# Mutating a minibinder against an archaeal flavin reductase family protein

The starting design is a 79-residue helical minibinder, and its target is a flavin reductase family protein from a Candidatus Bathyarchaeota archaeon.

Target: MKKIEVPTFRFLEETIKRMDQPGLLLVSGTSKQANVMTIGWGLPGILWGRPFFIVAVRPSRYTYQFIEETGDFTVNVPRRGMEEIVSYCGTVSGRDHNKFKEKGLTLLPSGHVKSPMIEECIIHYECKVAYKIKVVKEDLPSAIISSCYPRGDYHTLYFGEIISVHADENLNLEKD

Starting design: RTVRERFQEAFVRLMDLVERAARSGSPELAALAKEFRRLLILKVGRQARHGMLDEAEEEEAIAEMEESRRRLEELARRQ

Folding the sequences together gives this model.
Amino acid sequence: MKKIEVPTFRFLEETIKRMDQPGLLLVSGTSKQANVMTIGWGLPGILWGRPFFIVAVRPSRYTYQFIEETGDFTVNVPRRGMEEIVSYCGTVSGRDHNKFKEKGLTLLPSGHVKSPMIEECIIHYECKVAYKIKVVKEDLPSAIISSCYPRGDYHTLYFGEIISVHADENLNLEKD
Amino acid sequence: RTVRERFQEAFVRLMDLVERAARSGSPELAALAKEFRRLLILKVGRQARHGMLDEAEEEEAIAEMEESRRRLEELARRQ
């Protein structure tokens, strides 16, 4: 499907809805070696007068080292019908599996970052990391520690400045 | 093997079998595969994918996935 550049927040509402269910696909790496994982926690918005997509990544995730190495990532909004692929990418480690090959995902070069996009997805955020912070246990309510961190492994929040957003030409959100 | 590795293996095995059963052409297999596909989505939903399960909860999920796989394999043999 042909991709066109769109206004940064044209699809903000749909992006948030699909992040909640079934999740979004986070990619980092290069055209030679990239990794994908599923994210369900992120904050697109405005910070420092610029558009950002903040994503939460646990240090235990394979993709963590890719973001540390490249300093960028893409956020890919899945098409309807990709729910099983999204579940797979969130459950299976790229350390042990080539998830792109296994699930028929096609990597497209990005225009402004090293990390590629996933062609089968409908909306793509190209992001450069401007800042990161580790979630500090002492700053969390006990209820959040209990529910979200039963094994520790506190997230790093990556503050990705949104450089460009692409979407499928003629996108129909009800069908796609 | 760790609990996490066993969870991943159980998930992959069940997902592969569910996908084959859905394409099998058997209505009975397809119906059961649809039920287990819903289980995989719900079971590995936000909590599992986001690391929100403790080890005991992960063990329980592994056992459920393994039982589901055995049931689907048994039905497939009878086809």

The binder's first helix lies against target E84, S87, Y88, T91 and V92. Its second helix reaches target D20, G40 and W41, while the following loop and third helix meet the stretch from S147 to R151.

All structures and changes in binding here are computed, not measured. Each mutant is made from, and compared with, the best design so far, the incumbent.

## R to Y at position 37

Is this mutant predicted to improve on the incumbent?

Result: No, it is a step backward. In the second helix, R37 forms a salt bridge with target E84. Tyrosine still packs there and hydrogen-bonds to the backbone, but that apparently cannot replace the charge pairing.

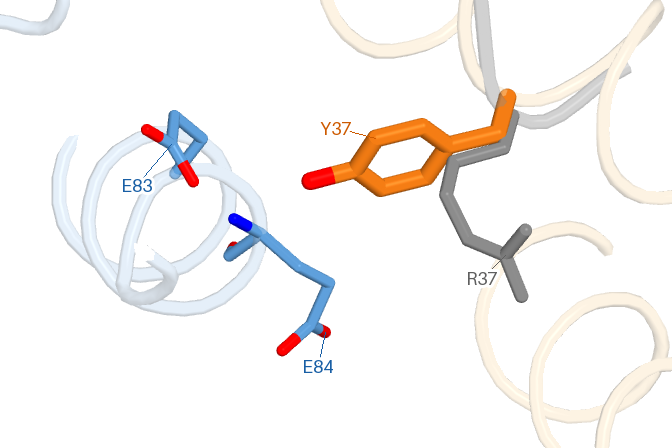
R to Y at position 37 near E83 and E84, with the old side chain gray, the new one orange and target residues blue. Throughout, dashed lines are the polar contacts of just the one model drawn; the text follows the consensus of the predictions, so the two can differ.

## M to R at position 52

Does this mutation reduce predicted binding?

Result: Yes, sharply. The binder's loop residue M52 rests against target S147 and C148. The mutant cannot be placed reliably, perhaps because a positive charge is unwelcome near target R58 and R151.

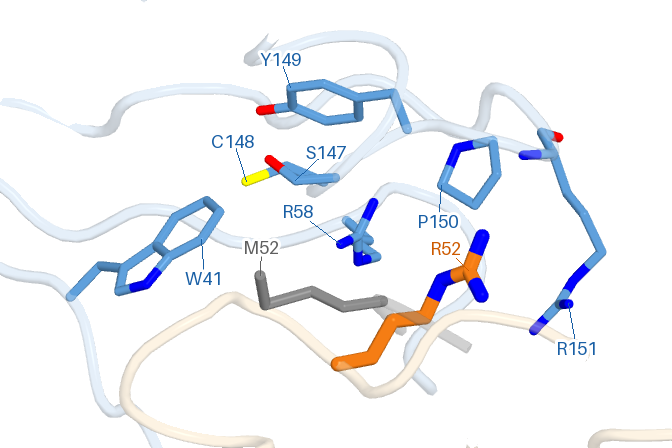
M to R at position 52, with target W41, R58 and S147 through R151.

## Q to S at position 8

What is the expected consequence for binding?

Result: Reduced binding. From the first helix, Q8 packs against target V92 and hydrogen-bonds to D96 and the S93 backbone. Serine, probably too short for these, bonds only to the T91 backbone.

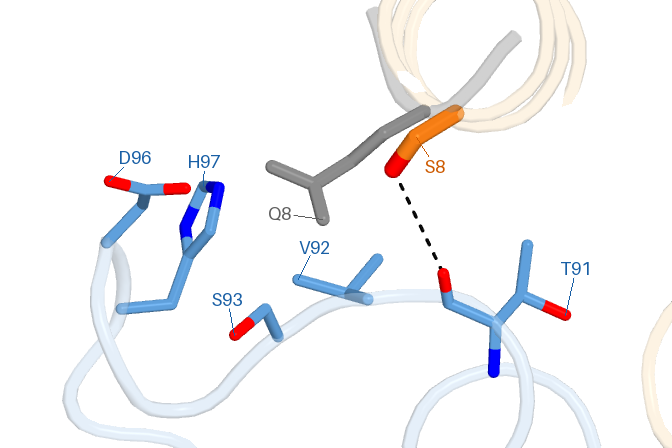
Q to S at position 8, with target T91, V92, S93 and D96.

## Q to M at position 8

Is this mutant predicted to bind more or less avidly than the incumbent?

Result: Far less avidly. No dependable pose emerges. Methionine has the reach but lacks glutamine's amide, suggesting that length alone is insufficient beside target S93.

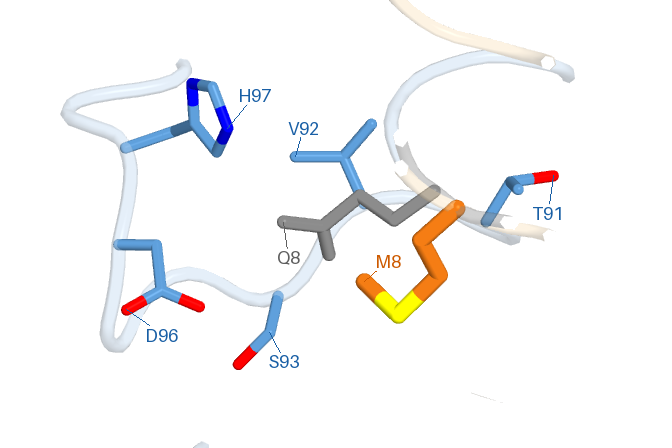
Q to M at position 8, with target V92, S93 and D96.

## M to G at position 15

Is this a predicted improvement?

Result: No, it is a setback. Glycine gives up M15's packing against target E84 and may also loosen the first helix. Contacts shift at binder R49 and H50 too.

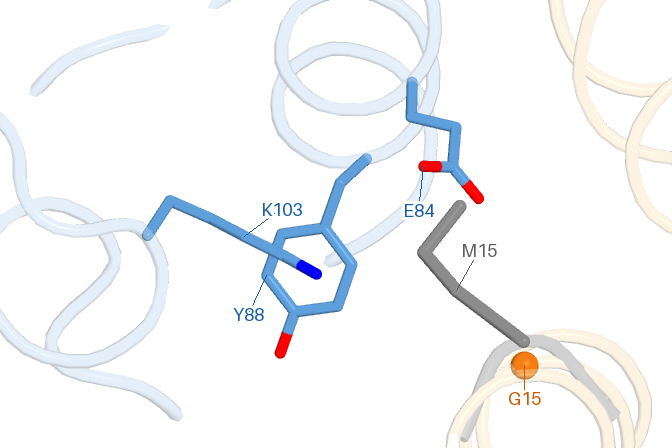
M to G at position 15, with target E84, Y88 and K103.

## E to Y at position 58

Does modelled binding fall?

Result: Yes, steeply. In the third helix, E58 forms a salt bridge with target R151. Neutral, bulky tyrosine cannot supply that pairing, and the mutant's position is uncertain.

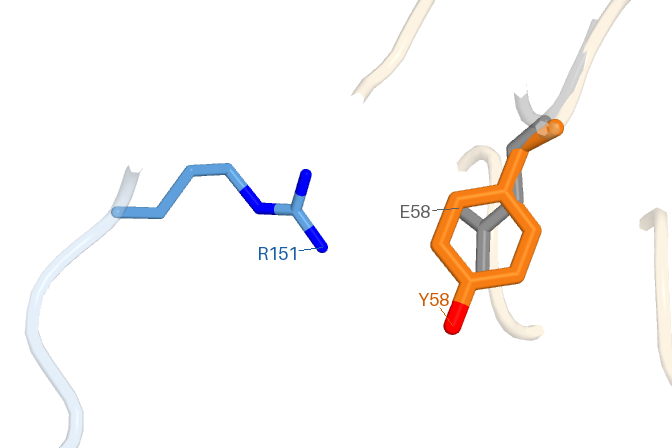
E to Y at position 58, beside target R151.

## E to G at position 58

How is binding expected to respond?

Result: It weakens. Glycine makes no lasting contact, and the binder shifts, bringing its A48 against target S87 and G90. Both substitutions at 58 point to the value of the salt bridge with R151.

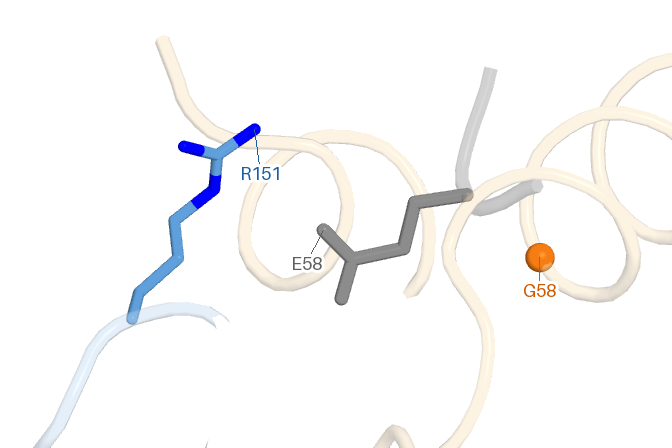
E to G at position 58, beside target R151.

## F to E at position 11

Should this mutant bind more or less avidly, according to the predictions?

Result: Much less avidly. The ring of F11, in the first helix, covers target S87, Y88 and T91. Glutamate yields no convincing pose, plausibly because it would bury a charge where an aromatic surface fits.

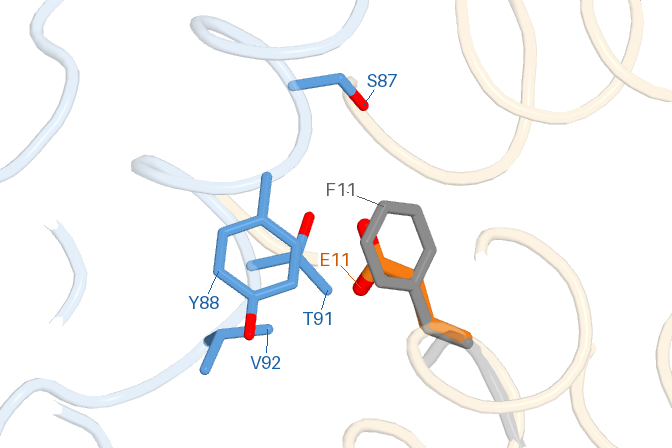
F to E at position 11, overlaid on the incumbent's pose, with target S87, Y88, T91 and V92.

## Q to N at position 8

Is this mutant computed to beat the incumbent?

Result: No, it falls far behind. Asparagine keeps the amide but is one carbon shorter, possibly leaving target S93 out of reach. The pose is unreliable, so contacts cannot explain why it fares worse than serine.

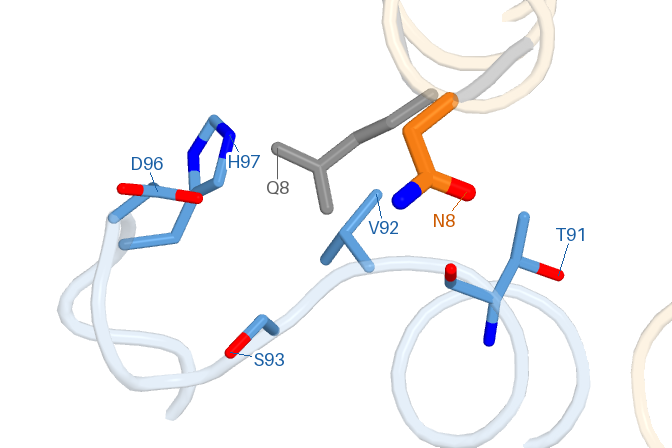
Q to N at position 8, with target V92, S93 and D96.

## L to K at position 53

Does this lower predicted binding?

Result: No, binding roughly holds. L53, in the loop, hydrogen-bonds to target R151 through its backbone. Lysine loses that bond and only grazes S146, S147 and P150, though new hydrogen bonds from binder R49 may compensate. The incumbent stays.

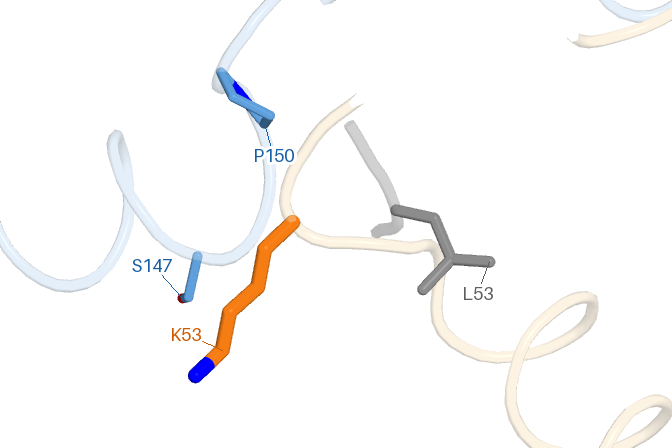
L to K at position 53, with target S147 and P150.

## D to N at position 54 and E to Q at position 58

What does this pair do to computed binding?

Result: It reduces it. The binder's D54 packs against target P150, and E58 pairs with R151. The amides remove two negative charges near that arginine, but the pose is uncertain and neither mutation can be blamed separately.

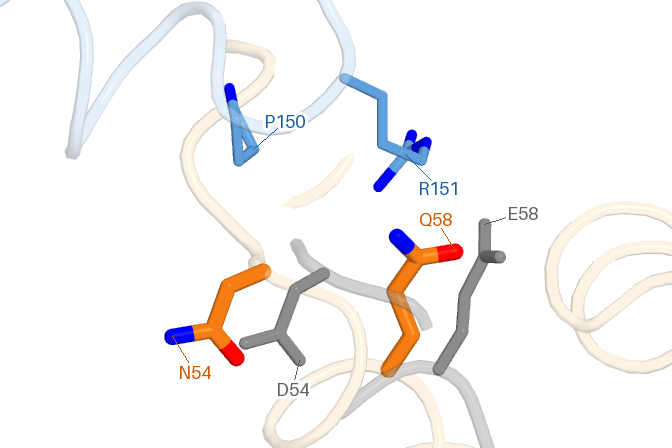
D to N at position 54 and E to Q at position 58, with target P150 and R151.

## L to Y at position 42

Is the expected binding more or less avid?

Result: More avid. L42, in the second helix, has no persistent target contact, whereas the longer tyrosine packs against Q21. Binder A48 also meets T91, and R49 rearranges, so the benefit may be partly indirect. This mutant becomes the incumbent.

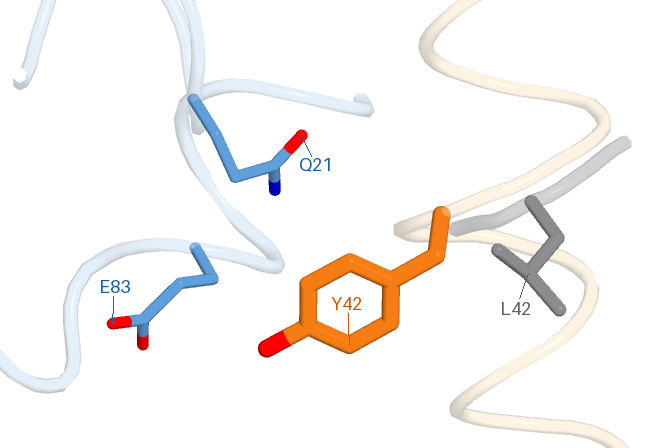
L to Y at position 42, with target Q21 and E83.

## M to R at position 15 and L to Y at position 53

Is this double mutant a predicted advance?

Result: No, it is a large step backward. In the incumbent, M15 packs against target E84 and Y88, and the L53 backbone bonds to R151. With no trustworthy pose, the effects of added charge and added bulk cannot be separated.

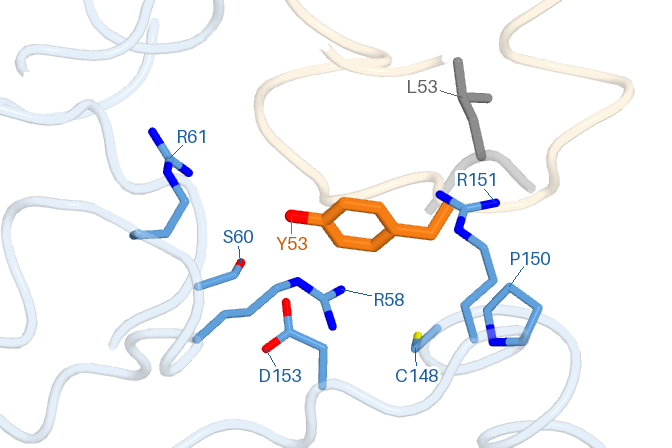
L to Y at position 53, with target R58, C148, P150 and R151.

## M to Q at position 52

Does predicted binding suffer?

Result: No, it stays about level. Methionine packs against target W41, S147 and C148. Glutamine instead lies against R58, C148, P150 and R151 and gains hydrogen bonds to the target backbone, while binder H50 loses W41. These changes seem to cancel, and M52 stays.

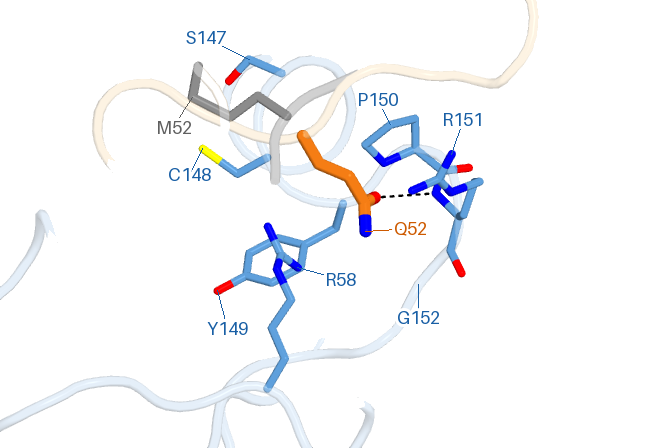
M to Q at position 52, with target R58 and S147 through G152.

## V to L at position 12

What is the modelled effect on binding?

Result: Enhanced binding. From the first helix, V12 only brushes target Y88 and V92, while leucine packs against both. Better filling of this hydrophobic patch probably outweighs losses elsewhere, including binder Q8's hydrogen bond to D96. L12 joins Y42 in the incumbent.

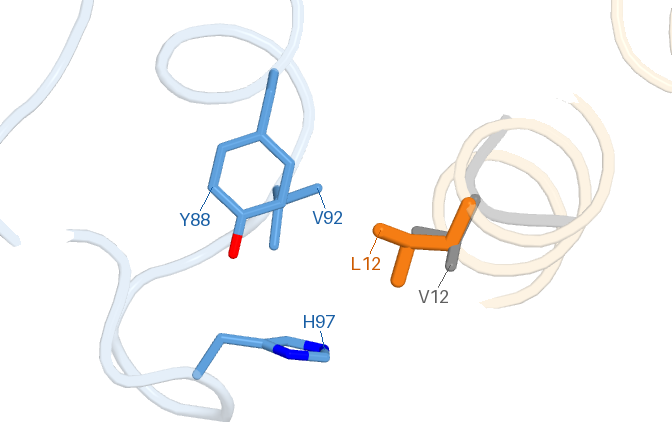
V to L at position 12, with target Y88, V92 and H97.

## M to T at position 15

Is this mutant expected to hold the target more or less avidly?

Result: Far less avidly. Short, branched threonine scarcely reaches target E84 and loses Y88. As with glycine, lost packing is a likely cause, though the contacts do not explain the larger drop.

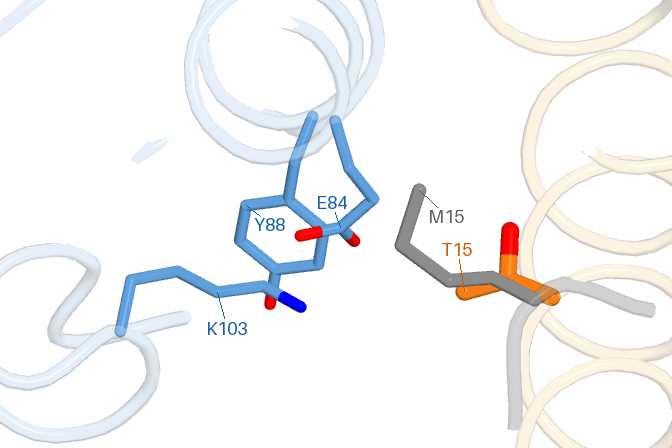
M to T at position 15, with target E84, Y88 and K103.

## Q to E at position 8 and R to M at position 49

Do the predictions favor this pair over the incumbent?

Result: Yes, it is an improvement. E8 keeps glutamine's contacts with target V92 and the S93 backbone. In the second helix, R49 hydrogen-bonds to target D20, Q21 and P22; methionine instead packs against T38, I39 and G40, and the binder backbone at 48 and 49 bonds to R61. A neutral side chain may suit the neighborhood of that arginine, but neither mutation is tested alone. Both carry forward.

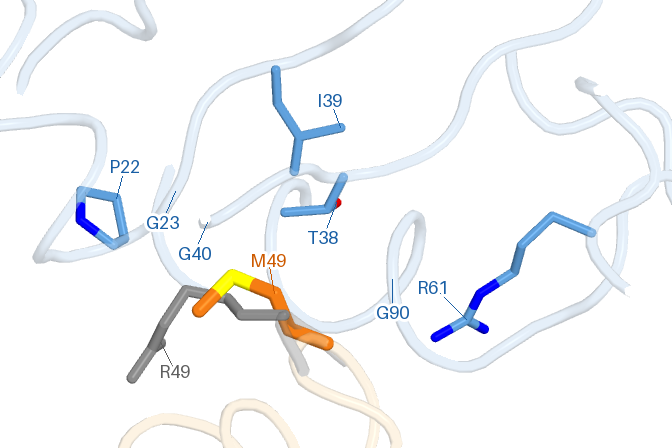
R to M at position 49, with target P22, T38, I39, G40 and R61.

## E to R at position 8

Does reversing this charge reduce predicted binding?

Result: Yes, it does. Arginine trades the contacts with target V92 and S93 for a hydrogen bond to the T91 backbone, and binder F11 also loses V92. The site seems to prefer the length and oxygen-bearing tip that glutamine and glutamate share.

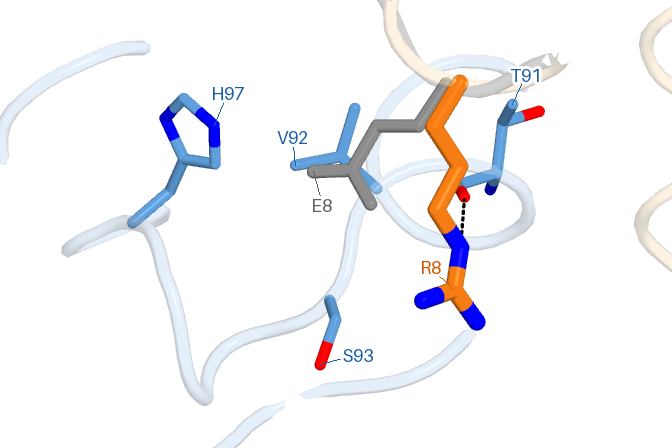
E to R at position 8, with target T91, V92 and S93.

## What does this target want from a binder?

The best design carries E8, L12, Y42 and M49, and is predicted to bind far better than the start, with a confidently modelled interface.

Final design: RTVRERFEEAFLRLMDLVERAARSGSPELAALAKEFRRLLIYKVGRQAMHGMLDEAEEEEAIAEMEESRRRLEELARRQ

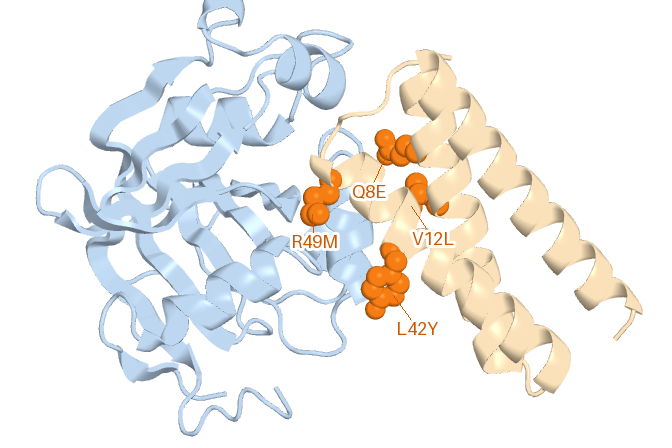
The final complex, with the target pale blue, the binder pale orange and the mutated side chains as orange spheres.

The predictions favor substantial nonpolar side chains along the first helix: F11 and L12 over target Y88 and V92, and M15 against E84. Binder position 8 suits glutamine or glutamate, reaching the S93 backbone. Two salt bridges appear worth keeping, binder R37 to target E84 and binder E58 to target R151.

In the second helix, tyrosine is favored at 42, although its contact with target Q21 does not persist in the final model. M49 fits against target T38 through G40, with support only in combination with E8. The loop tolerates glutamine at 52 and lysine at 53.

The predictions disfavor glutamate at 11, small residues at 15, arginine at 52, removing the charge at 37 or 58, and serine, asparagine, methionine or arginine at 8.